The target is N-(5'-phosphoribosyl)anthranilate isomerase from Bacillus velezensis.

Target sequence: MKKPEVKYCGIRSKRDYELAAASGADYLGFIFAASKRRVTPGEVRKWKEKVLTDKKHVGVFVNETIENIAQIASDLALDVIQLHGDESPEDARRLRPLVRSEIWKALHHGEGTLRQMAQFAPAVDGYVIDSSVKGMRGGTGIAFSWARVPLYRKQAQNANKRCFIAGGVNPETITGLLRSRPCGIDLASGIEKNGQKDQTLIRLLEERMNHYVSISK

Starting minibinder sequence: MRRIIRMIRRLIKELIKIAKRLIKLARSGGPGNPEEFRRKFREFFRVFQRLVRLIRVFIRRLRQ

A model of the two together, with the target as the first chain:
Amino acid sequence: MKKPEVKYCGIRSKRDYELAAASGADYLGFIFAASKRRVTPGEVRKWKEKVLTDKKHVGVFVNETIENIAQIASDLALDVIQLHGDESPEDARRLRPLVRSEIWKALHHGEGTLRQMAQFAPAVDGYVIDSSVKGMRGGTGIAFSWARVPLYRKQAQNANKRCFIAGGVNPETITGLLRSRPCGIDLASGIEKNGQKDQTLIRLLEERMNHYVSISK
Amino acid sequence: MRRIIRMIRRLIKELIKIAKRLIKLARSGGPGNPEEFRRKFREFFRVFQRLVRLIRVFIRRLRQ
């Protein structure tokens, strides 16, 4: 199978940045909104000045003003702006001429998700779909949630958009997700130990991904 | 040192690929091509910015 793109999000220290920069990730994510993983643009700038990497940088925003998003994206030369709040397709359209970044919209997995993807398609370059499932009982929660991944993948592919799957992704669950053939995966806590990115978890995730990809045709 | 040179080579190859696509889009014409051209131009710019940053970090390390 084709290897999915990988995003490690919630990088909140120079050490985490160095680990992620040396990893197999394609995208490094930084949260500029209220979060236990929040960072400032200044912190990210300092790390970028010291660490050699050609990986892509994603800024995550929640209901931030278009002007401030554009400023930060320019200051950090962000490759991607991820809108993770209640932003509308019109907000994304207004942002487009102000930036050179790709624009992604985060959506929650649910009944309306395919419709929301269609509504955003003219305005964004991709999606991050949170596949977490509330209220699911027994051992079927994550697997049931990922049953819809092929539908999201096919709709995004048909519209020539990126599609990342987030929520419950870690070394224990990655093989199950890969059976749904995602185009991309996005994770933060699944490779963390004690609030920090963990090199052993990163290695394990990537070994399991690489193994699955090598034996799947 | 070898690692940074490989990164720079990869980015340069990507820039050339995008530039070839931009030239093809500019020559083909048509109503849908202006938006695809703008999208590809933004991509070219992003890759170029990554290359410039990488070179700046590399030069800074050589001066230490």

Every structure and binding outcome here comes from prediction, and none has been measured.

## Step 1: Position 7

What does p.Met7Leu, in the binder's first helix, do to the starting design?

It is predicted to diminish binding sharply. Met7 rests against Thr53 and Asp54 in a target loop, whereas the leucine variant cannot be placed reliably on the target. Both residues are hydrophobic, so methionine's longer, unbranched shape may be what matters. The starting design remains the template, the best design so far.

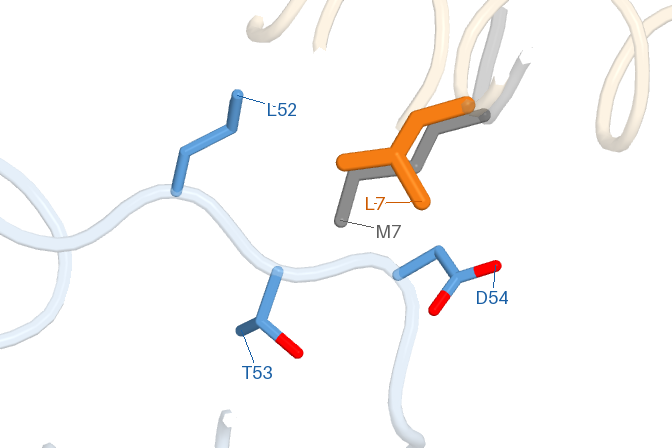
Binder mutation p.Met7Leu near target Leu52, Thr53 and Asp54, with the old side chain gray, the new one orange and target residues blue. Here and below, any dashes link polar atoms that lie close in one sampled model; only those that persist from model to model count as bonds in the text.

## Step 2: Position 46

How does the binder respond to p.Arg46Gly in its second helix?

Predicted binding is greatly reduced. Arg46 lies against target Asp79, Arg100 and Ser101, hydrogen-bonds to the backbone of Arg100 and forms a salt bridge with Glu102. Glycine has no side chain to do any of this, which probably explains why no convincing complex emerges. Arg46 stays.

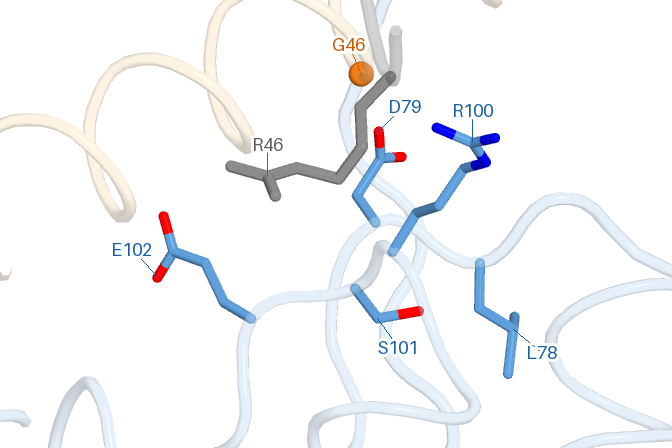
Binder mutation p.Arg46Gly with target Asp79, Arg100, Ser101 and Glu102.

## Step 3: Position 45

And what of p.Phe45Gly, one position earlier?

Predicted binding is essentially unchanged. The ring of Phe45 leans on target Arg100, which glycine only grazes. That packing appears dispensable, but removing it brings no gain, so the template stands.

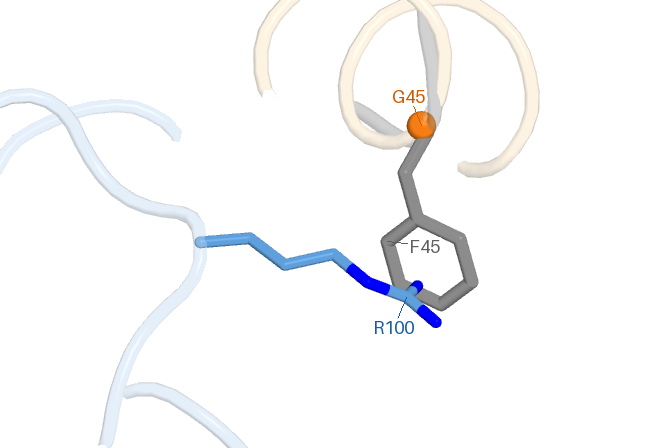
Binder mutation p.Phe45Gly beside target Arg100.

## Step 4: Position 61

What follows from p.Arg61Gln, near the end of the binder's second helix?

The mutation is predicted to boost binding. Like arginine, glutamine hydrogen-bonds to the backbone of target Lys50 and touches Leu52, so the contacts do not explain the gain. Shedding a positive charge near a lysine may help. This variant becomes the template.

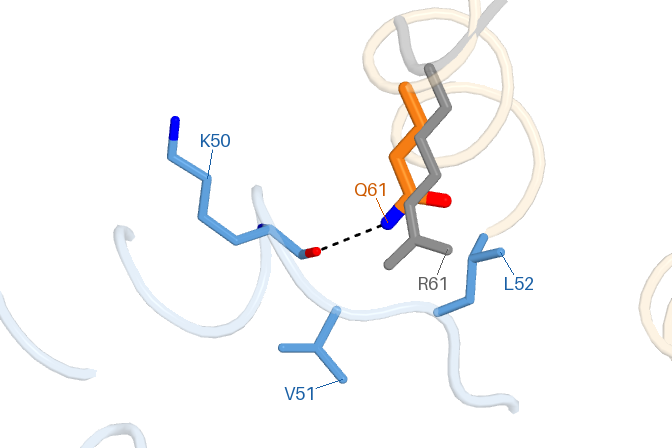
Binder mutation p.Arg61Gln with target Lys50, Val51 and Leu52.

## Step 5: Position 49

How does p.Gln49Ile fare in the same helix?

Predicted binding is reduced by a wide margin. Gln49 only brushes target Ala77, yet with isoleucine the binder finds no dependable placement. So faint a contact hardly accounts for the loss, though a branched, nonpolar side chain may fit this spot poorly. Gln49 is kept.

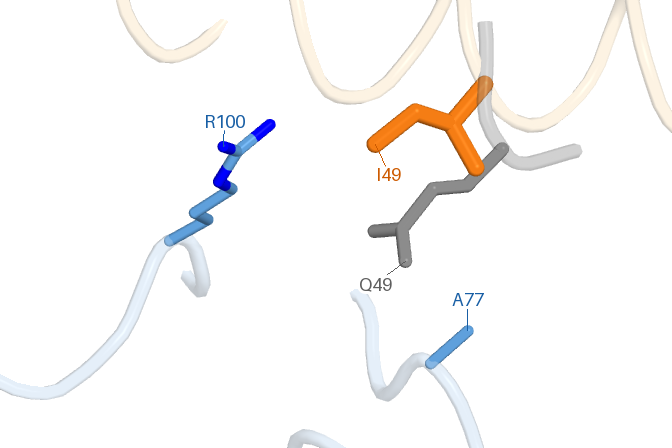
Binder mutation p.Gln49Ile near target Ala77 and Arg100.

## Step 6: Positions 46, 53 and 58

What happens when the second helix takes p.Arg46Val/p.Arg53Leu/p.Phe58Tyr?

The set is predicted to diminish binding severely, leaving no trustworthy bound structure. Valine cannot reproduce Arg46's salt bridge to target Glu102. Leucine cannot supply Arg53's side-chain hydrogen bond to the backbone of target Thr53, although it removes a positive charge near target Lys48. Tyrosine adds a hydroxyl to the ring that meets target Leu52. Step 2 makes losing Arg46 a plausible cause, but the effects cannot be separated. None is adopted.

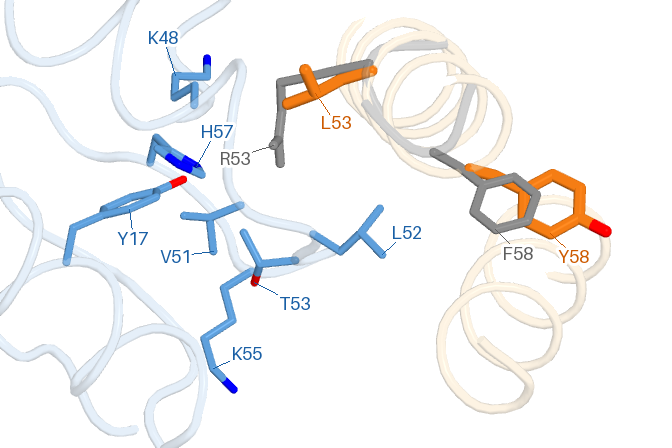
Binder mutations p.Arg53Leu/p.Phe58Tyr, laid onto the earlier design's pose, near target Lys48, Leu52 and Thr53.

## Step 7: Position 58

What does p.Phe58Leu do on its own?

Here predicted binding is much reduced. Phe58 sits against target Leu52, and the leucine variant has no well-defined position on the target. Hydrophobicity alone is evidently insufficient in this template, and a flat ring may matter for the contact or for the binder's own packing. Phenylalanine remains.

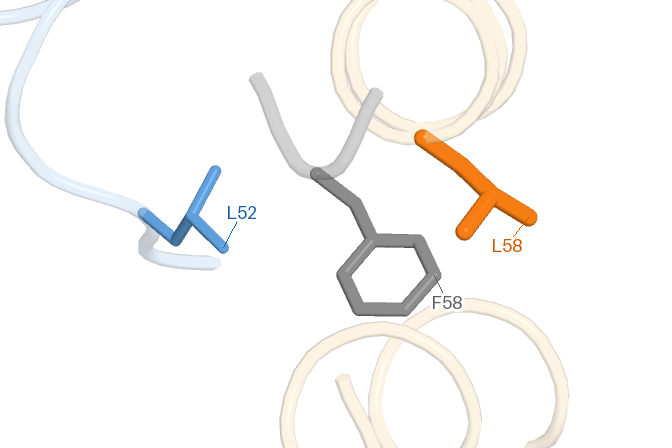
Binder mutation p.Phe58Leu beside target Leu52.

## Step 8: Position 54

What comes of shortening a second-helix side chain with p.Leu54Val?

Predicted binding is improved. Leu54 contacts target Leu52, while valine meets both Leu52 and Asp54. Binder Met7 now reaches Leu52 as well, suggesting that the smaller residue lets this target loop settle between the helices. Some packing is lost: binder Arg46, Arg50 and Gln61 give up theirs with target Ser101, Asp79 and Leu52, respectively. Val54 joins the template.

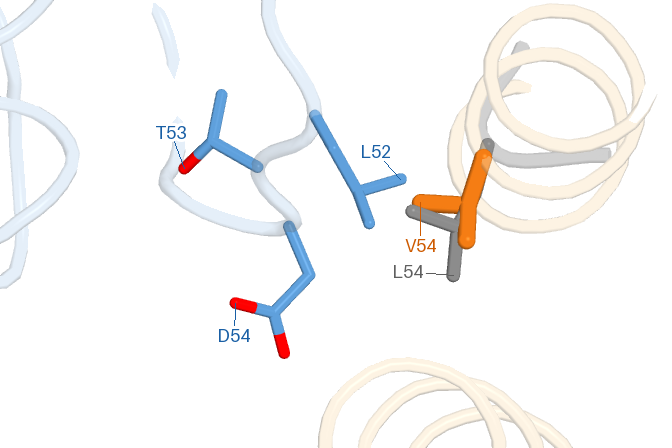
Binder mutation p.Leu54Val with target Leu52, Thr53 and Asp54.

## Step 9: Positions 3, 7 and 53

How does p.Arg3Leu/p.Met7Leu/p.Arg53Asn, spanning both helices, compare?

Together they are predicted to diminish binding greatly, and the bound arrangement becomes uncertain. In the template, Arg3 skims target Leu52, Met7 covers target Leu52 through Asp54, and Arg53 bonds to the backbone of target Thr53, which asparagine may be too short to reach. Leu7 was already damaging alone in step 1, so this says little about its partners. The template is retained.

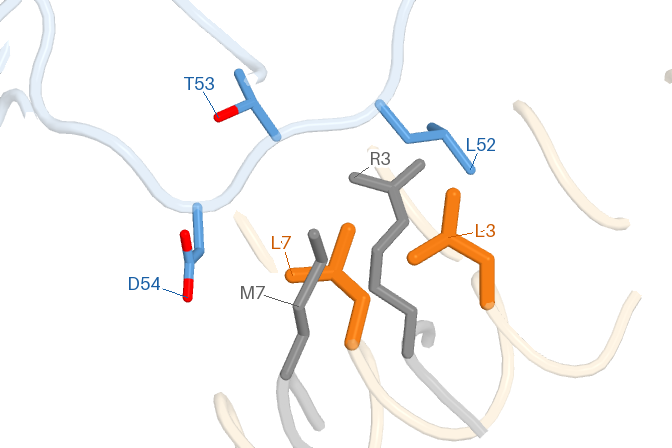
Binder mutations p.Arg3Leu/p.Met7Leu near target Leu52, Thr53 and Asp54.

## Step 10: Position 22

What is the effect of p.Leu22Met, further along the first helix?

Predicted binding is about the same. Neither residue makes lasting contact with the target, consistent with a neutral hydrophobic swap. Binder Arg46 regains its packing with target Ser101 without evident benefit, and Leu22 stays.

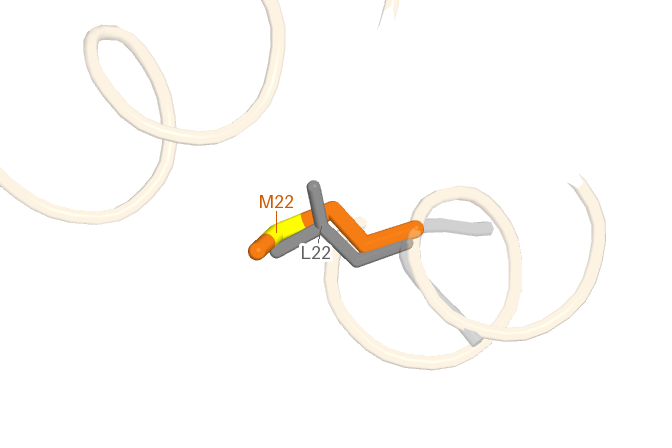
Binder mutation p.Leu22Met, with no target residue close enough to be drawn.

## Step 11: Positions 4, 40 and 45

Where does p.Ile4Ala/p.Lys40Arg/p.Phe45Gly leave the binder?

This combination is predicted to boost binding. In the first helix, alanine preserves Ile4's contact with target Leu52 using less bulk. In the second, position 40 stays clear of the target, and Gly45 again gives up most of the contact with target Arg100. Meanwhile, binder Arg46 and Gln49 gain packing with target Ser101 and Ala77, respectively. Smaller side chains may allow a closer fit, but no single mutation can be credited, and Gly45 alone was neutral earlier. All three enter the template.

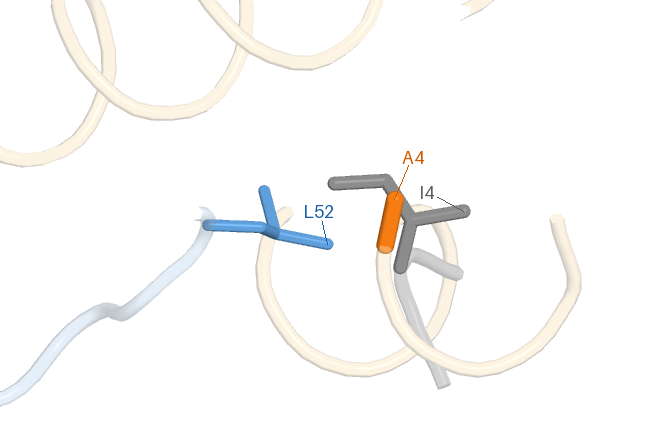
Binder mutation p.Ile4Ala beside target Leu52.

## Step 12: Positions 3, 49 and 58

What does p.Arg3Leu/p.Gln49Asp/p.Phe58His bring?

Predicted binding is largely unchanged. Leu3 rests on target Leu52, which arginine only grazed. Asp49 keeps the contact with target Ala77 and adds a salt bridge to Arg100. His58 retains a flat ring and, like Phe58 in this template, scarcely meets Leu52. The new contacts may be worth little, or gains and losses may cancel. The mutations are not carried forward.

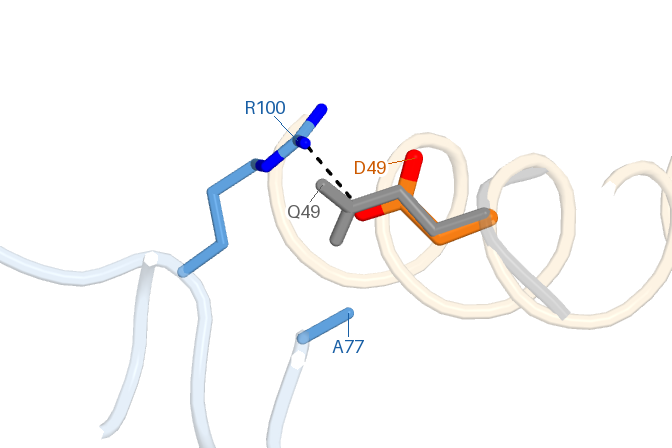
Binder mutation p.Gln49Asp with target Ala77 and Arg100.

## Step 13: Positions 10, 57 and 60

How does the template take p.Arg10Glu/p.Val57Ala/p.Arg60Tyr?

Predicted binding holds roughly steady. Glu10 loses Arg10's salt bridge to target Asp54, and Ala57 loosens valine's packing with target Glu49 and Leu52. Tyr60 trades a hydrogen bond to the backbone of target Glu49 for packing against Lys50. Binder Arg53, however, gains hydrogen bonds to target His57 and the backbone of Lys55, plus packing with His57, which may offset the losses. The template stays as it is.

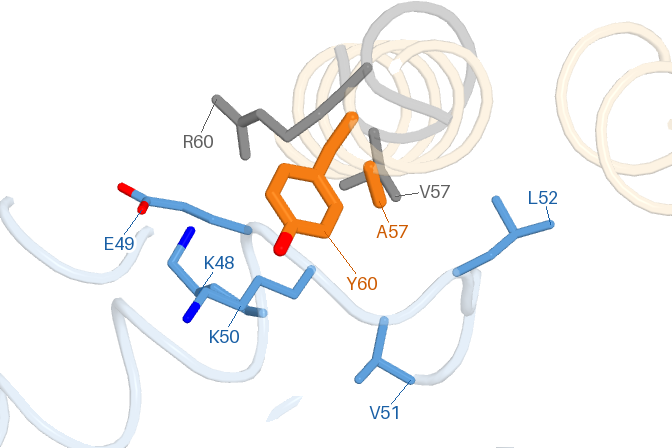
Binder mutations p.Val57Ala/p.Arg60Tyr near target Glu49, Lys50 and Leu52.

## Step 14: Positions 4, 42 and 49

What results from p.Ala4Val/p.Arg42His/p.Gln49Asn?

Predicted binding is reduced. Val4 still meets target Leu52, and His42 still touches target Arg100 while removing a like-charge pairing with Arg96. The shorter Asn49, though, loses hold of target Ala77, and binder Arg46 no longer lies against target Arg100 and Ser101. Looser packing here may be responsible, although it cannot be pinned on one mutation. The set is dropped.

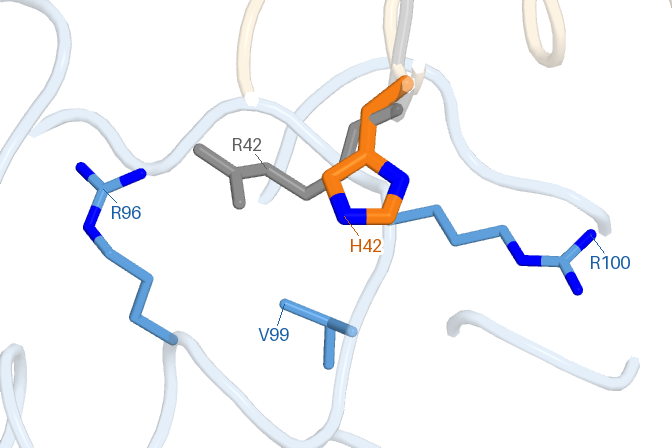
Binder mutation p.Arg42His near target Arg96, Val99 and Arg100.

## Step 15: Position 7

What does the polar substitution p.Met7Gln do in the first helix?

It is predicted to diminish binding strongly. Glutamine keeps the contacts with target Thr53 and Asp54 but loses Leu52, and binder Arg3's new packing there does not make up the difference. Taken with step 1, this suggests that position 7 needs both reach and nonpolar character. Met7 is retained.

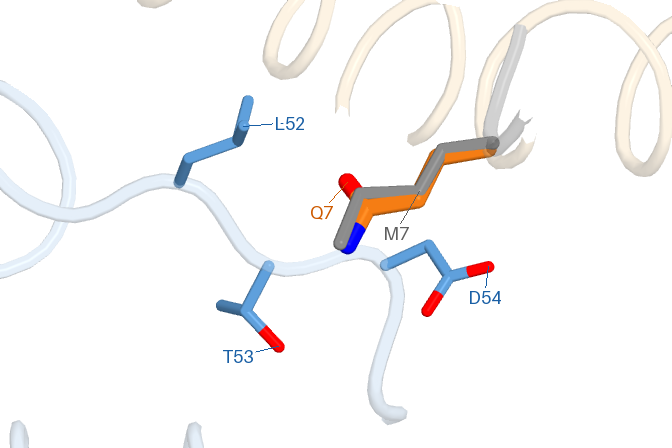
Binder mutation p.Met7Gln with target Leu52, Thr53 and Asp54.

## The resulting design

The best design is the template from step 11, carrying p.Ile4Ala/p.Lys40Arg/p.Phe45Gly/p.Leu54Val/p.Arg61Gln. Its interface is modelled with confidence, and its predicted binding is greatly improved over the start.

Final sequence: MRRAIRMIRRLIKELIKIAKRLIKLARSGGPGNPEEFRRRFREFGRVFQRLVRVIRVFIRQLRQ

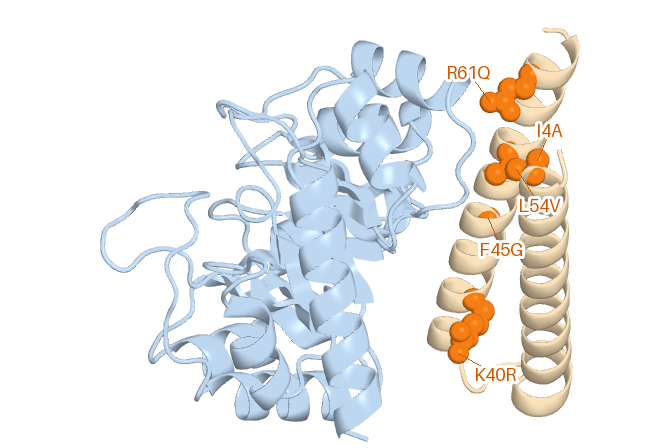
The whole final complex, with the target pale blue, the binder pale orange and side chains that differ from the start shown as orange spheres.

## What the target wants

Around the target's Leu52–Asp54 loop, the predictions favor a long, flexible, nonpolar methionine at binder position 7 and a compact valine at 54. Alanine suffices at 4. At the target patch formed by Asp79 and Arg100 to Glu102, they favor arginine at binder position 46, which combines packing, a backbone hydrogen bond and a salt bridge.

Binder Arg50, paired with target Asp79, and Arg53, bonded to the backbone of target Thr53, also support the modelled interface, though neither was changed alone. Neutral glutamine is preferred to arginine at binder position 61. Positions 10, 57 and 60 tolerate a joint change, and 45 needs no ring.

The predictions argue against leucine or glutamine at 7, stripping away Arg46, isoleucine at 49 and leucine at 58, where keeping a flat ring looks safer.